Client: A tyrosine follows two arginines near the N terminus of my target, the bacterial UPF0235 protein Lepil_0373. The target sequence is: MRRYSVHVKPKSSKQGVHVLEDGTLEVRVHSPPEDGKANAELIETLARHLGVKRRHVSIVSGETARHKIIEVSDV

My starting binder is a 116-residue nanobody, numbered sequentially along its chain: EVKLVESGGGLVQPGGSLRLSCAASGSISRYSAMGWYRQTPGKQRDLVADIFLNGIIDYGDSVKGRFTISRDNTKNTVYLQMNSLKPEDTAVYYCYGRIELLRDYWGQGTQVTVSS

Co-folded model of the target and the binder:
Amino acid sequence: MRRYSVHVKPKSSKQGVHVLEDGTLEVRVHSPPEDGKANAELIETLARHLGVKRRHVSIVSGETARHKIIEVSDV
Amino acid sequence: EVKLVESGGGLVQPGGSLRLSCAASGSISRYSAMGWYRQTPGKQRDLVADIFLNGIIDYGDSVKGRFTISRDNTKNTVYLQMNSLKPEDTAVYYCYGRIELLRDYWGQGTQVTVSS
Repeated sequence: MRRYSVHVKPKSSKQGVHVLEDGTLEVRVHSPPEDGKANAELIETLARHLGVKRRHVSIVSGETARHKIIEVSDV
Repeated sequence: EVKLVESGGGLVQPGGSLRLSCAASGSISRYSAMGWYRQTPGKQRDLVADIFLNGIIDYGDSVKGRFTISRDNTKNTVYLQMNSLKPEDTAVYYCYGRIELLRDYWGQGTQVTVSS
């Protein structure tokens, strides 16, 4: 089980994951921040990047903020 | 080469305190996250505390308010101050460090036993 510090950039023209100098994962998503759309795309984008299934990725802190703590389970 | 060395474990009475230390090889700024997990026999490792390079701290629910994680960049050391210890805190405590996204490194573990 791993936790990550994540900074989400919604409404981006490119979807992707970048590791910043301070170890934060900058995650760009296409979706707007409203109605949990950016959160859903964030989970999908991280799951794909890390090679895990979506159900193994969850937001454990900061669900309504752009800075989040994300948990990835091993199973 | 990565080395993580824990110290400070031992036997303590309920309600007591212990301070764990984890000395890291090289600068601790190379780790995107450092922290502590604990494990009892036959169970999965549980998060105790994480400290991220950006200074954000995350605690496991069962230790929040009793344990404090900190770091000292000049000594390249991460600390876990454990207060108000309970028998259920008995476990092997592992220091961990992550480089980039997926390169996890673990210490050998230190036993903490809380018993009267």

Consultant: All the structures and binding effects we discuss are computed predictions, not measurements. The starting nanobody has no reliably predicted pose on the target.

Client: Then binder A33, in CDR1, has no contacts to go by. Suppose the first step introduces A33V. What happens to binding?

Consultant: Predicted binding increases, and this becomes the template, the best design so far, on which mutations are built. V33 makes no lasting target contact, so the interface doesn't explain the gain. Its branched side chain may steady the nanobody itself.

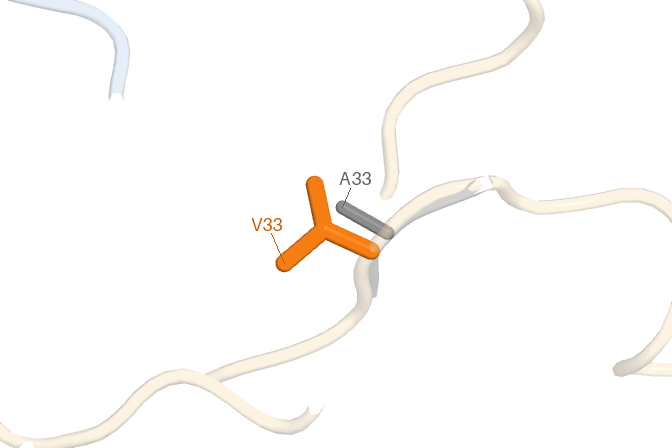
A33V, with no target residue near enough to draw; close-ups show the old side chain gray, the new one orange and target residues blue. Here and below, any dashes link polar atoms that lie close in one sampled model; only those that persist from model to model count as bonds in the text.

Client: Binder F52, in CDR2, rests against target R3, Y4, S5 and I69. Does F52Y favour binding or disfavour it?

Consultant: The prediction strongly disfavours it. No dependable pose remains, which suggests that this patch of target strands cannot accommodate the added hydroxyl.

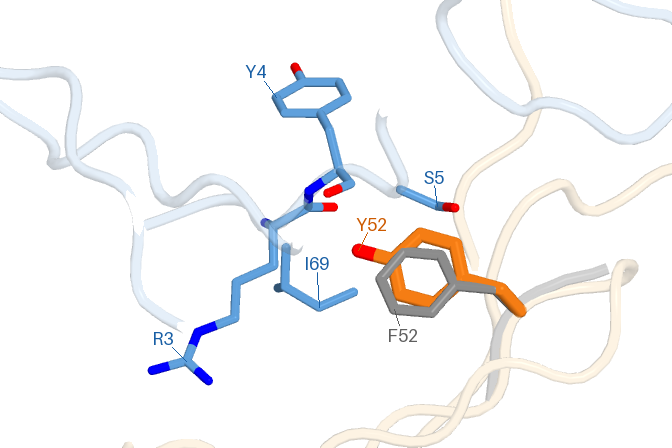
F52Y laid onto the template's pose, with target R3, Y4, S5 and I69.

Client: In CDR3, binder L101 lies against target Y4, V19 and L25, and binder L102 against target R2. Their backbones hydrogen-bond to Y4 and R2 respectively. How do L101P and L102Y together affect the favourability of binding?

Consultant: It is predicted to fall sharply, leaving no clear pose. Proline lacks an amide hydrogen and constrains the backbone, so it could disrupt that pairing, but this step doesn't separate the mutations.

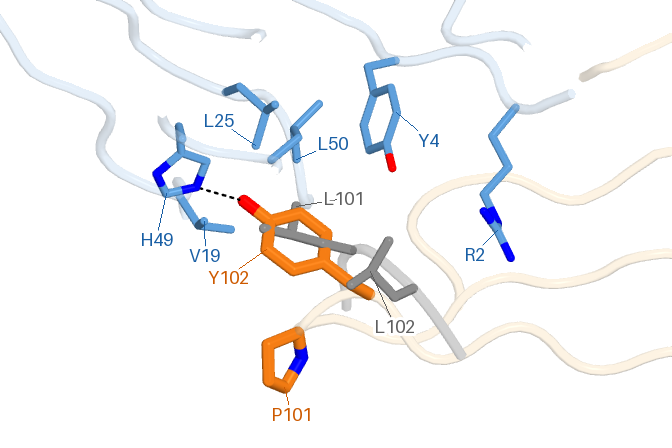
L101P and L102Y, with target R2, Y4, V19, L25, H49 and L50.

Client: Binder S32, in CDR1, grazes target G23, while I56, in CDR2, brushes target S5, H67 and I69. Might a variant with S32I and I56E bind more poorly?

Consultant: Yes, much poorer binding is expected, and its placement becomes uncertain. Such light contacts explain little; either the new bulk or the new charge could be responsible.

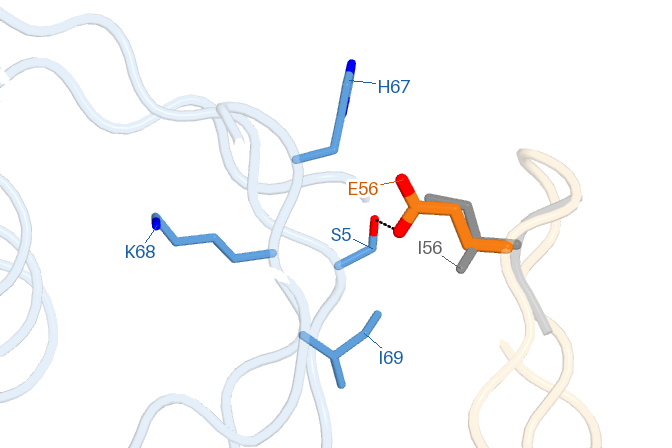
I56E, with target S5, H67, K68 and I69.

Client: Binder Y96, at the base of CDR3, only just reaches target R2. Tell me whether Y96W affects binding.

Consultant: It seems to: predicted binding weakens greatly, with no settled pose. Perhaps the larger indole crowds neighbouring residues, since that faint contact hardly accounts for the loss.

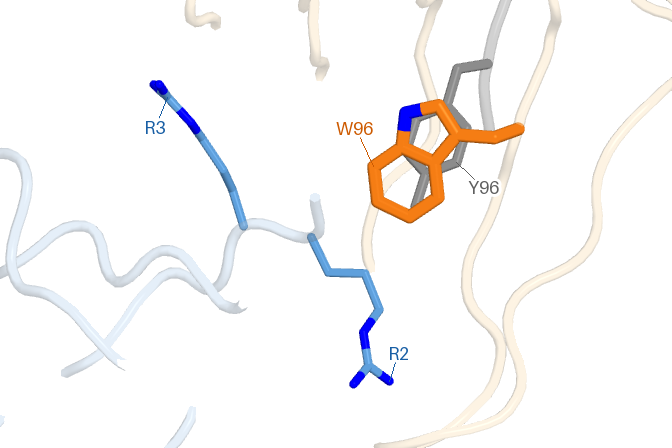
Y96W, with target R2 and R3.

Client: Target R2, which binder Y96 skims, also forms a salt bridge with D104 in CDR3. If Y96M and D104E were the only differences from the template, would binding remain the same?

Consultant: No, it is predicted to decrease. M96 has no persistent target contact, E104 touches R2 without the salt bridge, and binder L102 loses its backbone hydrogen bond to R2. Glutamate's extra length may misplace the charge, though Y96M could contribute too.

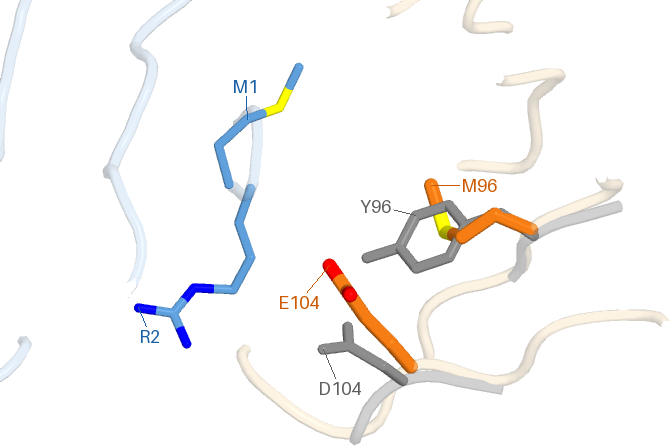
Y96M and D104E, with target M1 and R2.

Client: Binder R98, in CDR3, hydrogen-bonds to the backbone of target R3 and leans on Y4. What happens if I introduce R98L?

Consultant: Modelled binding drops steeply, and no trustworthy pose emerges. Leucine is shorter and its side chain cannot donate that hydrogen bond, which probably matters here.

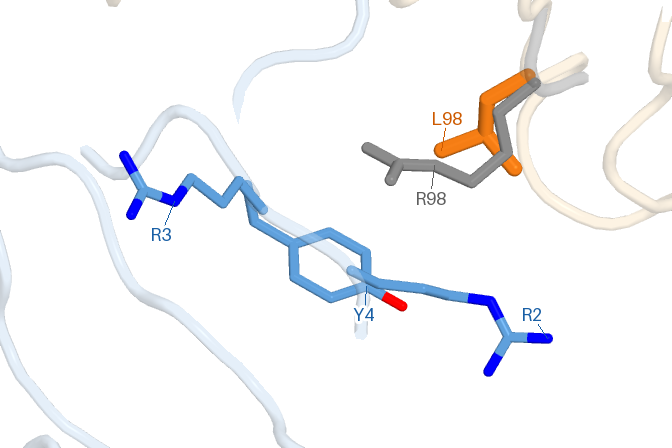
R98L laid onto the template's pose, with target R2, R3 and Y4.

Client: Back to binder L101, nestled against target Y4, V19 and L25. Is L101F favourable or unfavourable?

Consultant: Unfavourable, according to the prediction, and the pose becomes uncertain. Phenylalanine is still hydrophobic, so the likely difficulty is the size or shape of its ring.

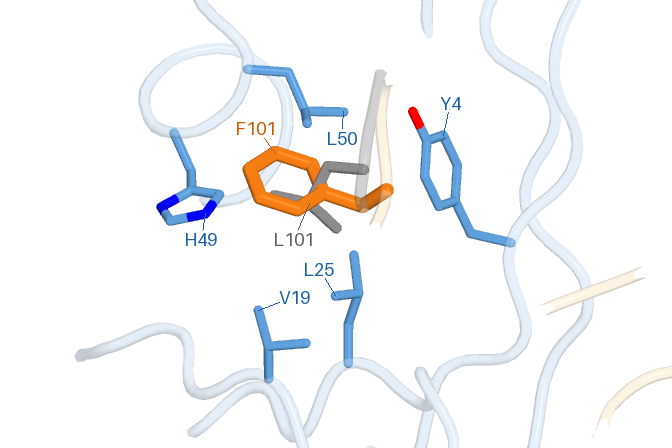
L101F, with target Y4, V19, L25, H49 and L50.

Client: Binder D104 has that salt bridge to target R2. How does D104N alone affect the thermodynamic favourability of binding?

Consultant: Computed favourability goes far down, with no convincing pose. Asparagine is about the same size but neutral, which points to the negative charge as important.

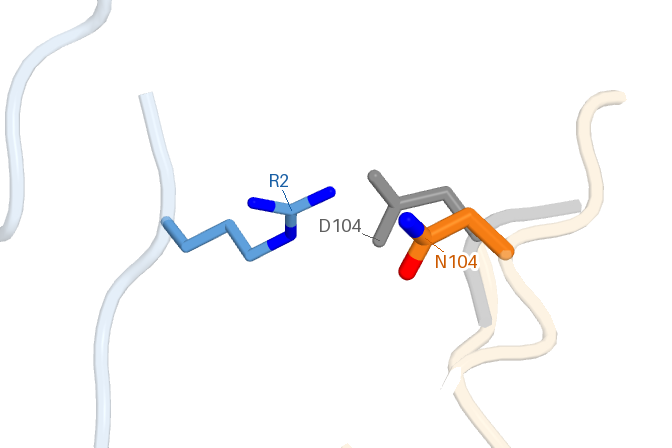
D104N laid onto the template's pose, with target R2.

Client: Binder N54, in CDR2, hydrogen-bonds to target S5 and T24 and sits against D22. Would you expect N54L to bind more poorly?

Consultant: Yes, far poorer binding is predicted. The nanobody cannot be placed reliably, plausibly because leucine's side chain offers nothing to those two hydroxyl groups.

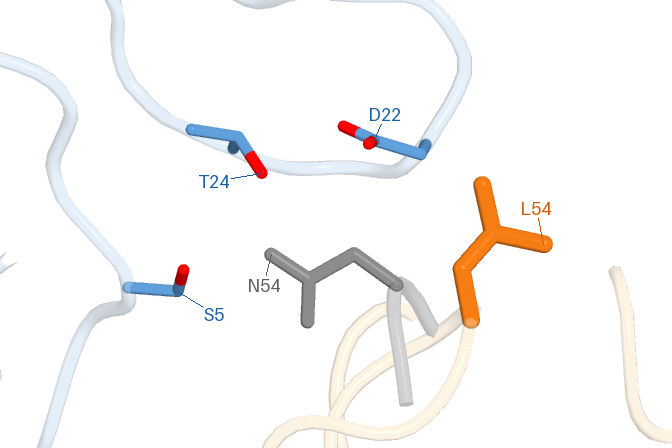
N54L laid onto the template's pose, with target S5, D22 and T24.

Client: In CDR3, E100 has no stable target contact, while L102 touches target R2 and bonds to it through the backbone. Do E100G and L102Y together affect binding?

Consultant: They seem to: predicted binding improves greatly, and both join A33V in the template. Y102 keeps the R2 contacts, lies against target L50 and hydrogen-bonds to its backbone. Binder D104 also now presses against R2.

Tyrosine's length and hydroxyl appear to let it reach the target helix, while glycine may ease the loop's turn. Neither mutation can be credited alone, but proline now looks the likelier culprit in the earlier pair containing L102Y.

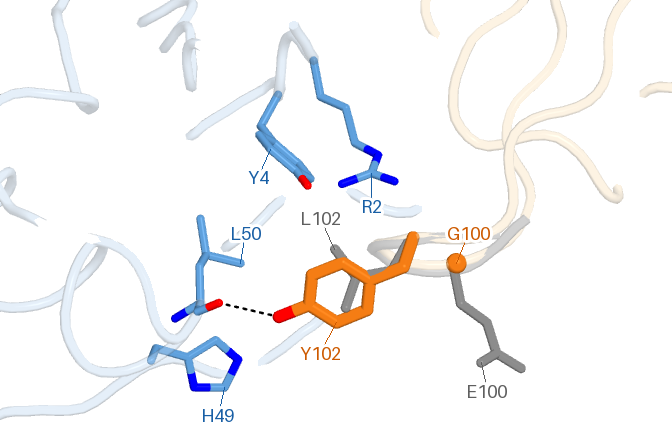
E100G and L102Y, with target R2, Y4, H49 and L50.

Client: In this template, binder N54 still bonds to target S5 and T24 and touches D22. With N54Y as the only difference, would binding stay the same?

Consultant: No, a large decrease is expected, without a well-defined pose. Tyrosine can form hydrogen bonds, but it is probably too long to make the ones asparagine makes.

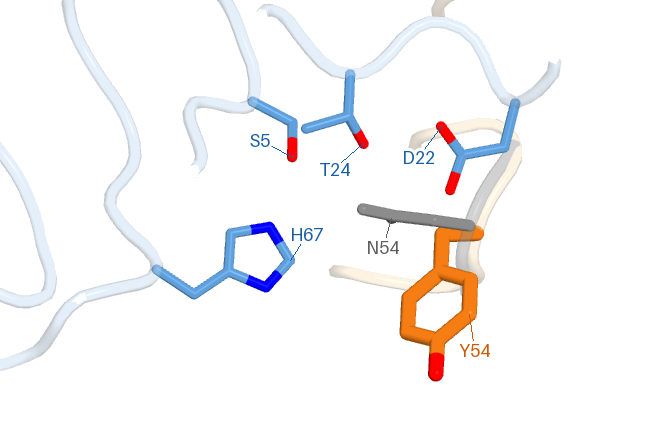
N54Y, with target S5, D22, T24 and H67.

Client: Binder L101 now contacts target Y4 and L25, keeping its backbone bond to Y4. Say I introduce L101W. What happens?

Consultant: Predicted binding decreases sharply, and no credible pose is left. As with phenylalanine, a broad aromatic side chain seems to fit poorly in leucine's place.

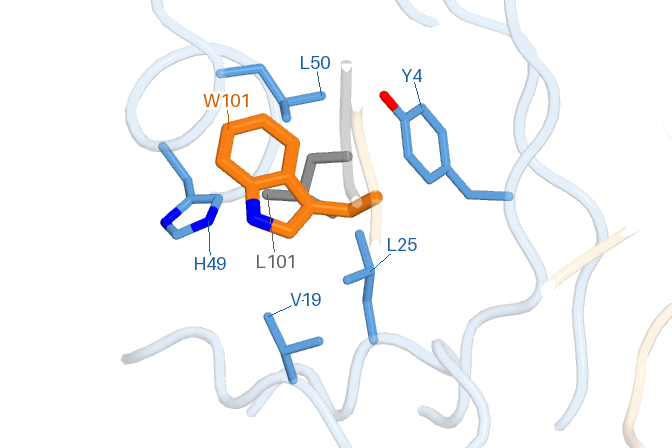
L101W, with target Y4, V19, L25, H49 and L50.

Client: Binder L53, in CDR2, lies against D22 in a target loop. Does L53G favour binding or disfavour it?

Consultant: It favours predicted binding, so the template takes it on. G53 only grazes D22, while binder L101 gains contact with target L50. Removing a greasy side chain from beside an acidic residue may let the nanobody seat itself better.

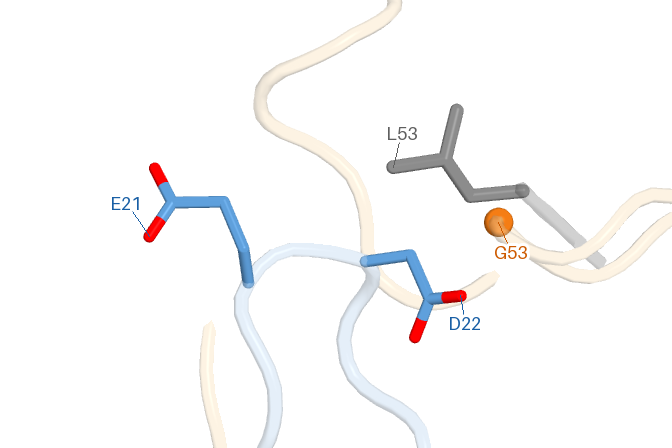
L53G, with target E21 and D22.

Client: So binder L101 sits among target Y4, L25 and L50. What does L101R do to the favourability of binding?

Consultant: It goes down a long way in the prediction, and the pose is unresolved. Burying a positive charge among those hydrophobic side chains is likely to be costly.

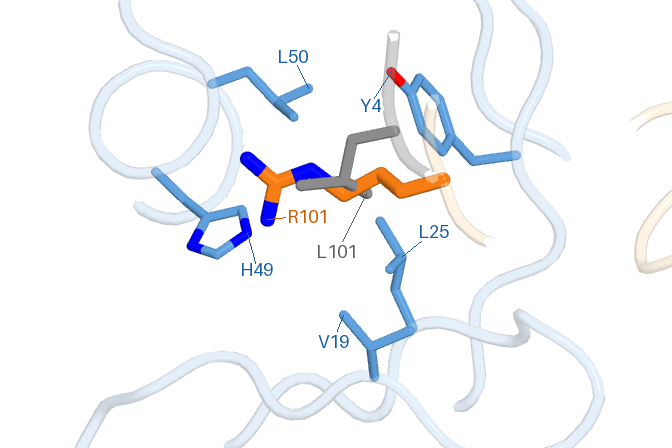
L101R, with target Y4, V19, L25, H49 and L50.

Client: Binder S32 lightly touches target D22 and G23, and D50, in CDR2, just reaches target R3. Might S32N with D50N bind more poorly?

Consultant: Yes, much weaker binding is expected. Yet N32 settles against G23, N50 still brushes R3, and binder N54 picks up contact with D22, so the contacts don't explain it. Losing a negative charge near R3 is one possibility, but this step doesn't isolate it.

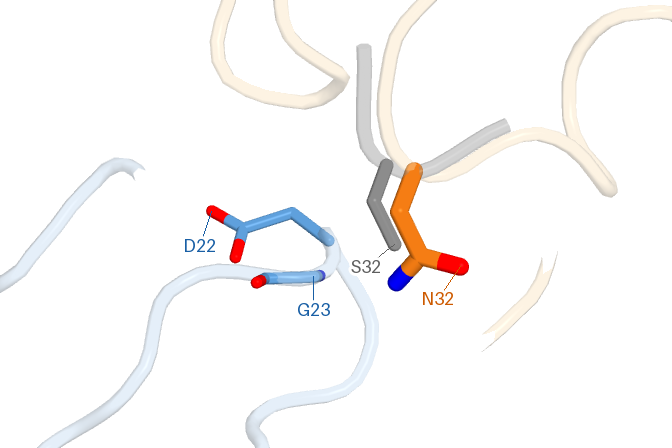
S32N, with target D22 and G23.

Client: Binder F52 still covers target R3, Y4, S5 and I69. Tell me whether F52M makes a difference.

Consultant: It appears to: modelled binding weakens severely, with no secure pose. Taken with F52Y, this suggests that the patch prefers a flat, wholly nonpolar ring, which flexible methionine cannot imitate.

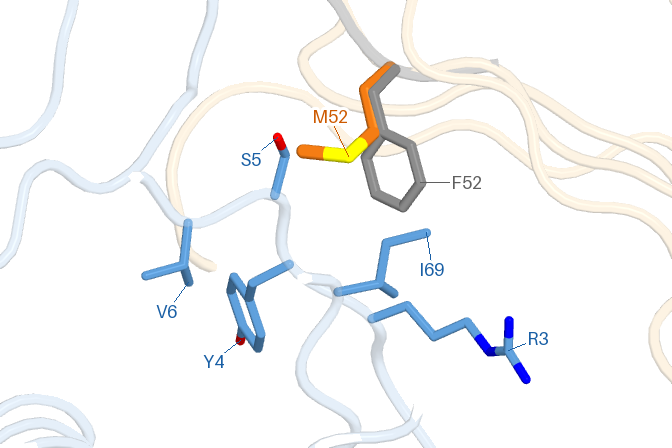
F52M laid onto the template's pose, with target R3, Y4, S5, V6 and I69.

Client: Binder G53 skims target D22, and binder L101 meets target Y4, L25 and L50. If G53D and L101F were the only changes, would binding hold steady?

Consultant: No, it is predicted to fall heavily, leaving the placement in doubt. Aspartate could repel D22, and L101F is unfavourable alone on an earlier template, so both may contribute.

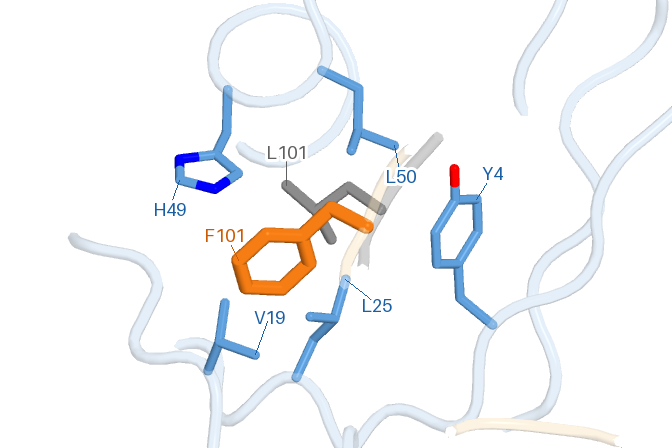
L101F laid onto the template's pose, with target Y4, V19, L25, H49 and L50.

Client: Binder N54 has its hydrogen bonds to target S5 and T24. What happens to binding if I introduce N54H?

Consultant: Predicted binding decreases. H54 keeps the bond to S5 and rests on target D22, but the bond to T24 is gone. Of the side chains tried here, only asparagine seems able to serve both partners.

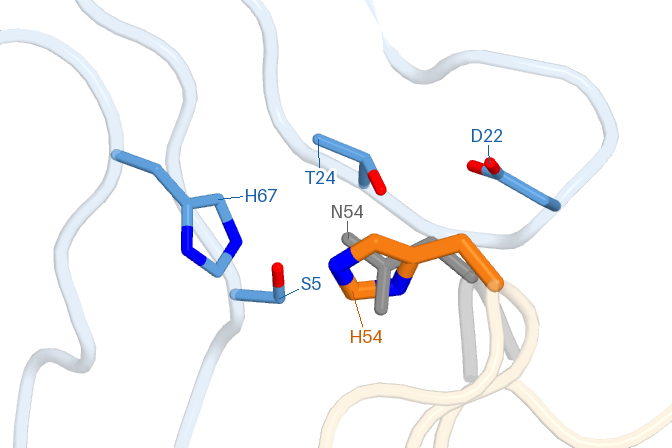
N54H, with target S5, D22, T24 and H67.

Client: Which design comes out best overall?

Consultant: The one carrying A33V, L53G, E100G and L102Y. It has a confidently modelled interface and is predicted to bind far better than the start: EVKLVESGGGLVQPGGSLRLSCAASGSISRYSVMGWYRQTPGKQRDLVADIFGNGIIDYGDSVKGRFTISRDNTKNTVYLQMNSLKPEDTAVYYCYGRIGLYRDYWGQGTQVTVSS

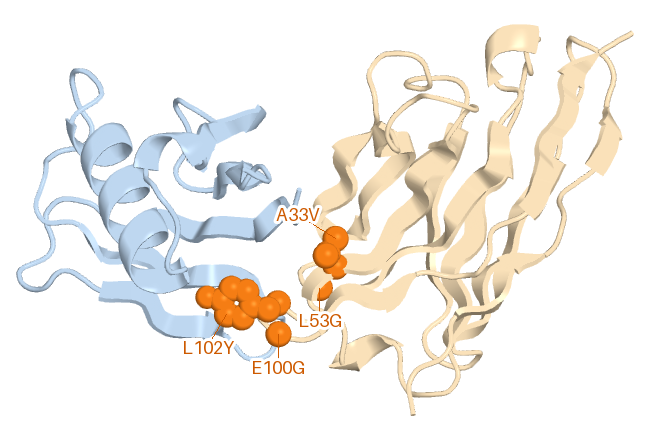
The final complex, with the target pale blue, the binder pale orange and side chains that differ from the start as orange spheres.

Client: What does this target want from a binder, then?

Consultant: The predictions favour a grip along the target strand from R2 to S5. In CDR3, that means backbone hydrogen bonds from positions 101 and 102, arginine at 98 for the backbone of target R3, and aspartate at 104 for target R2. Leucine at 101 suits the hydrophobic patch of target Y4, L25 and L50. Tyrosine at 102, favoured together with glycine at 100, extends the grip to the helix.

In CDR2, they favour phenylalanine at 52 against the strands, asparagine at 54 bridging target S5 and T24, and glycine at 53 beside target D22. Valine at binder position 33 seems to help indirectly. Binder D58 forms a salt bridge with target R3, and framework Y37 and L47 touch target M1 and R3 respectively, though no step tests those three.

The predictions argue against aromatic or positively charged side chains at binder position 101, replacing F52, N54 or R98, enlarging Y96, and removing the negative charge that faces target R2.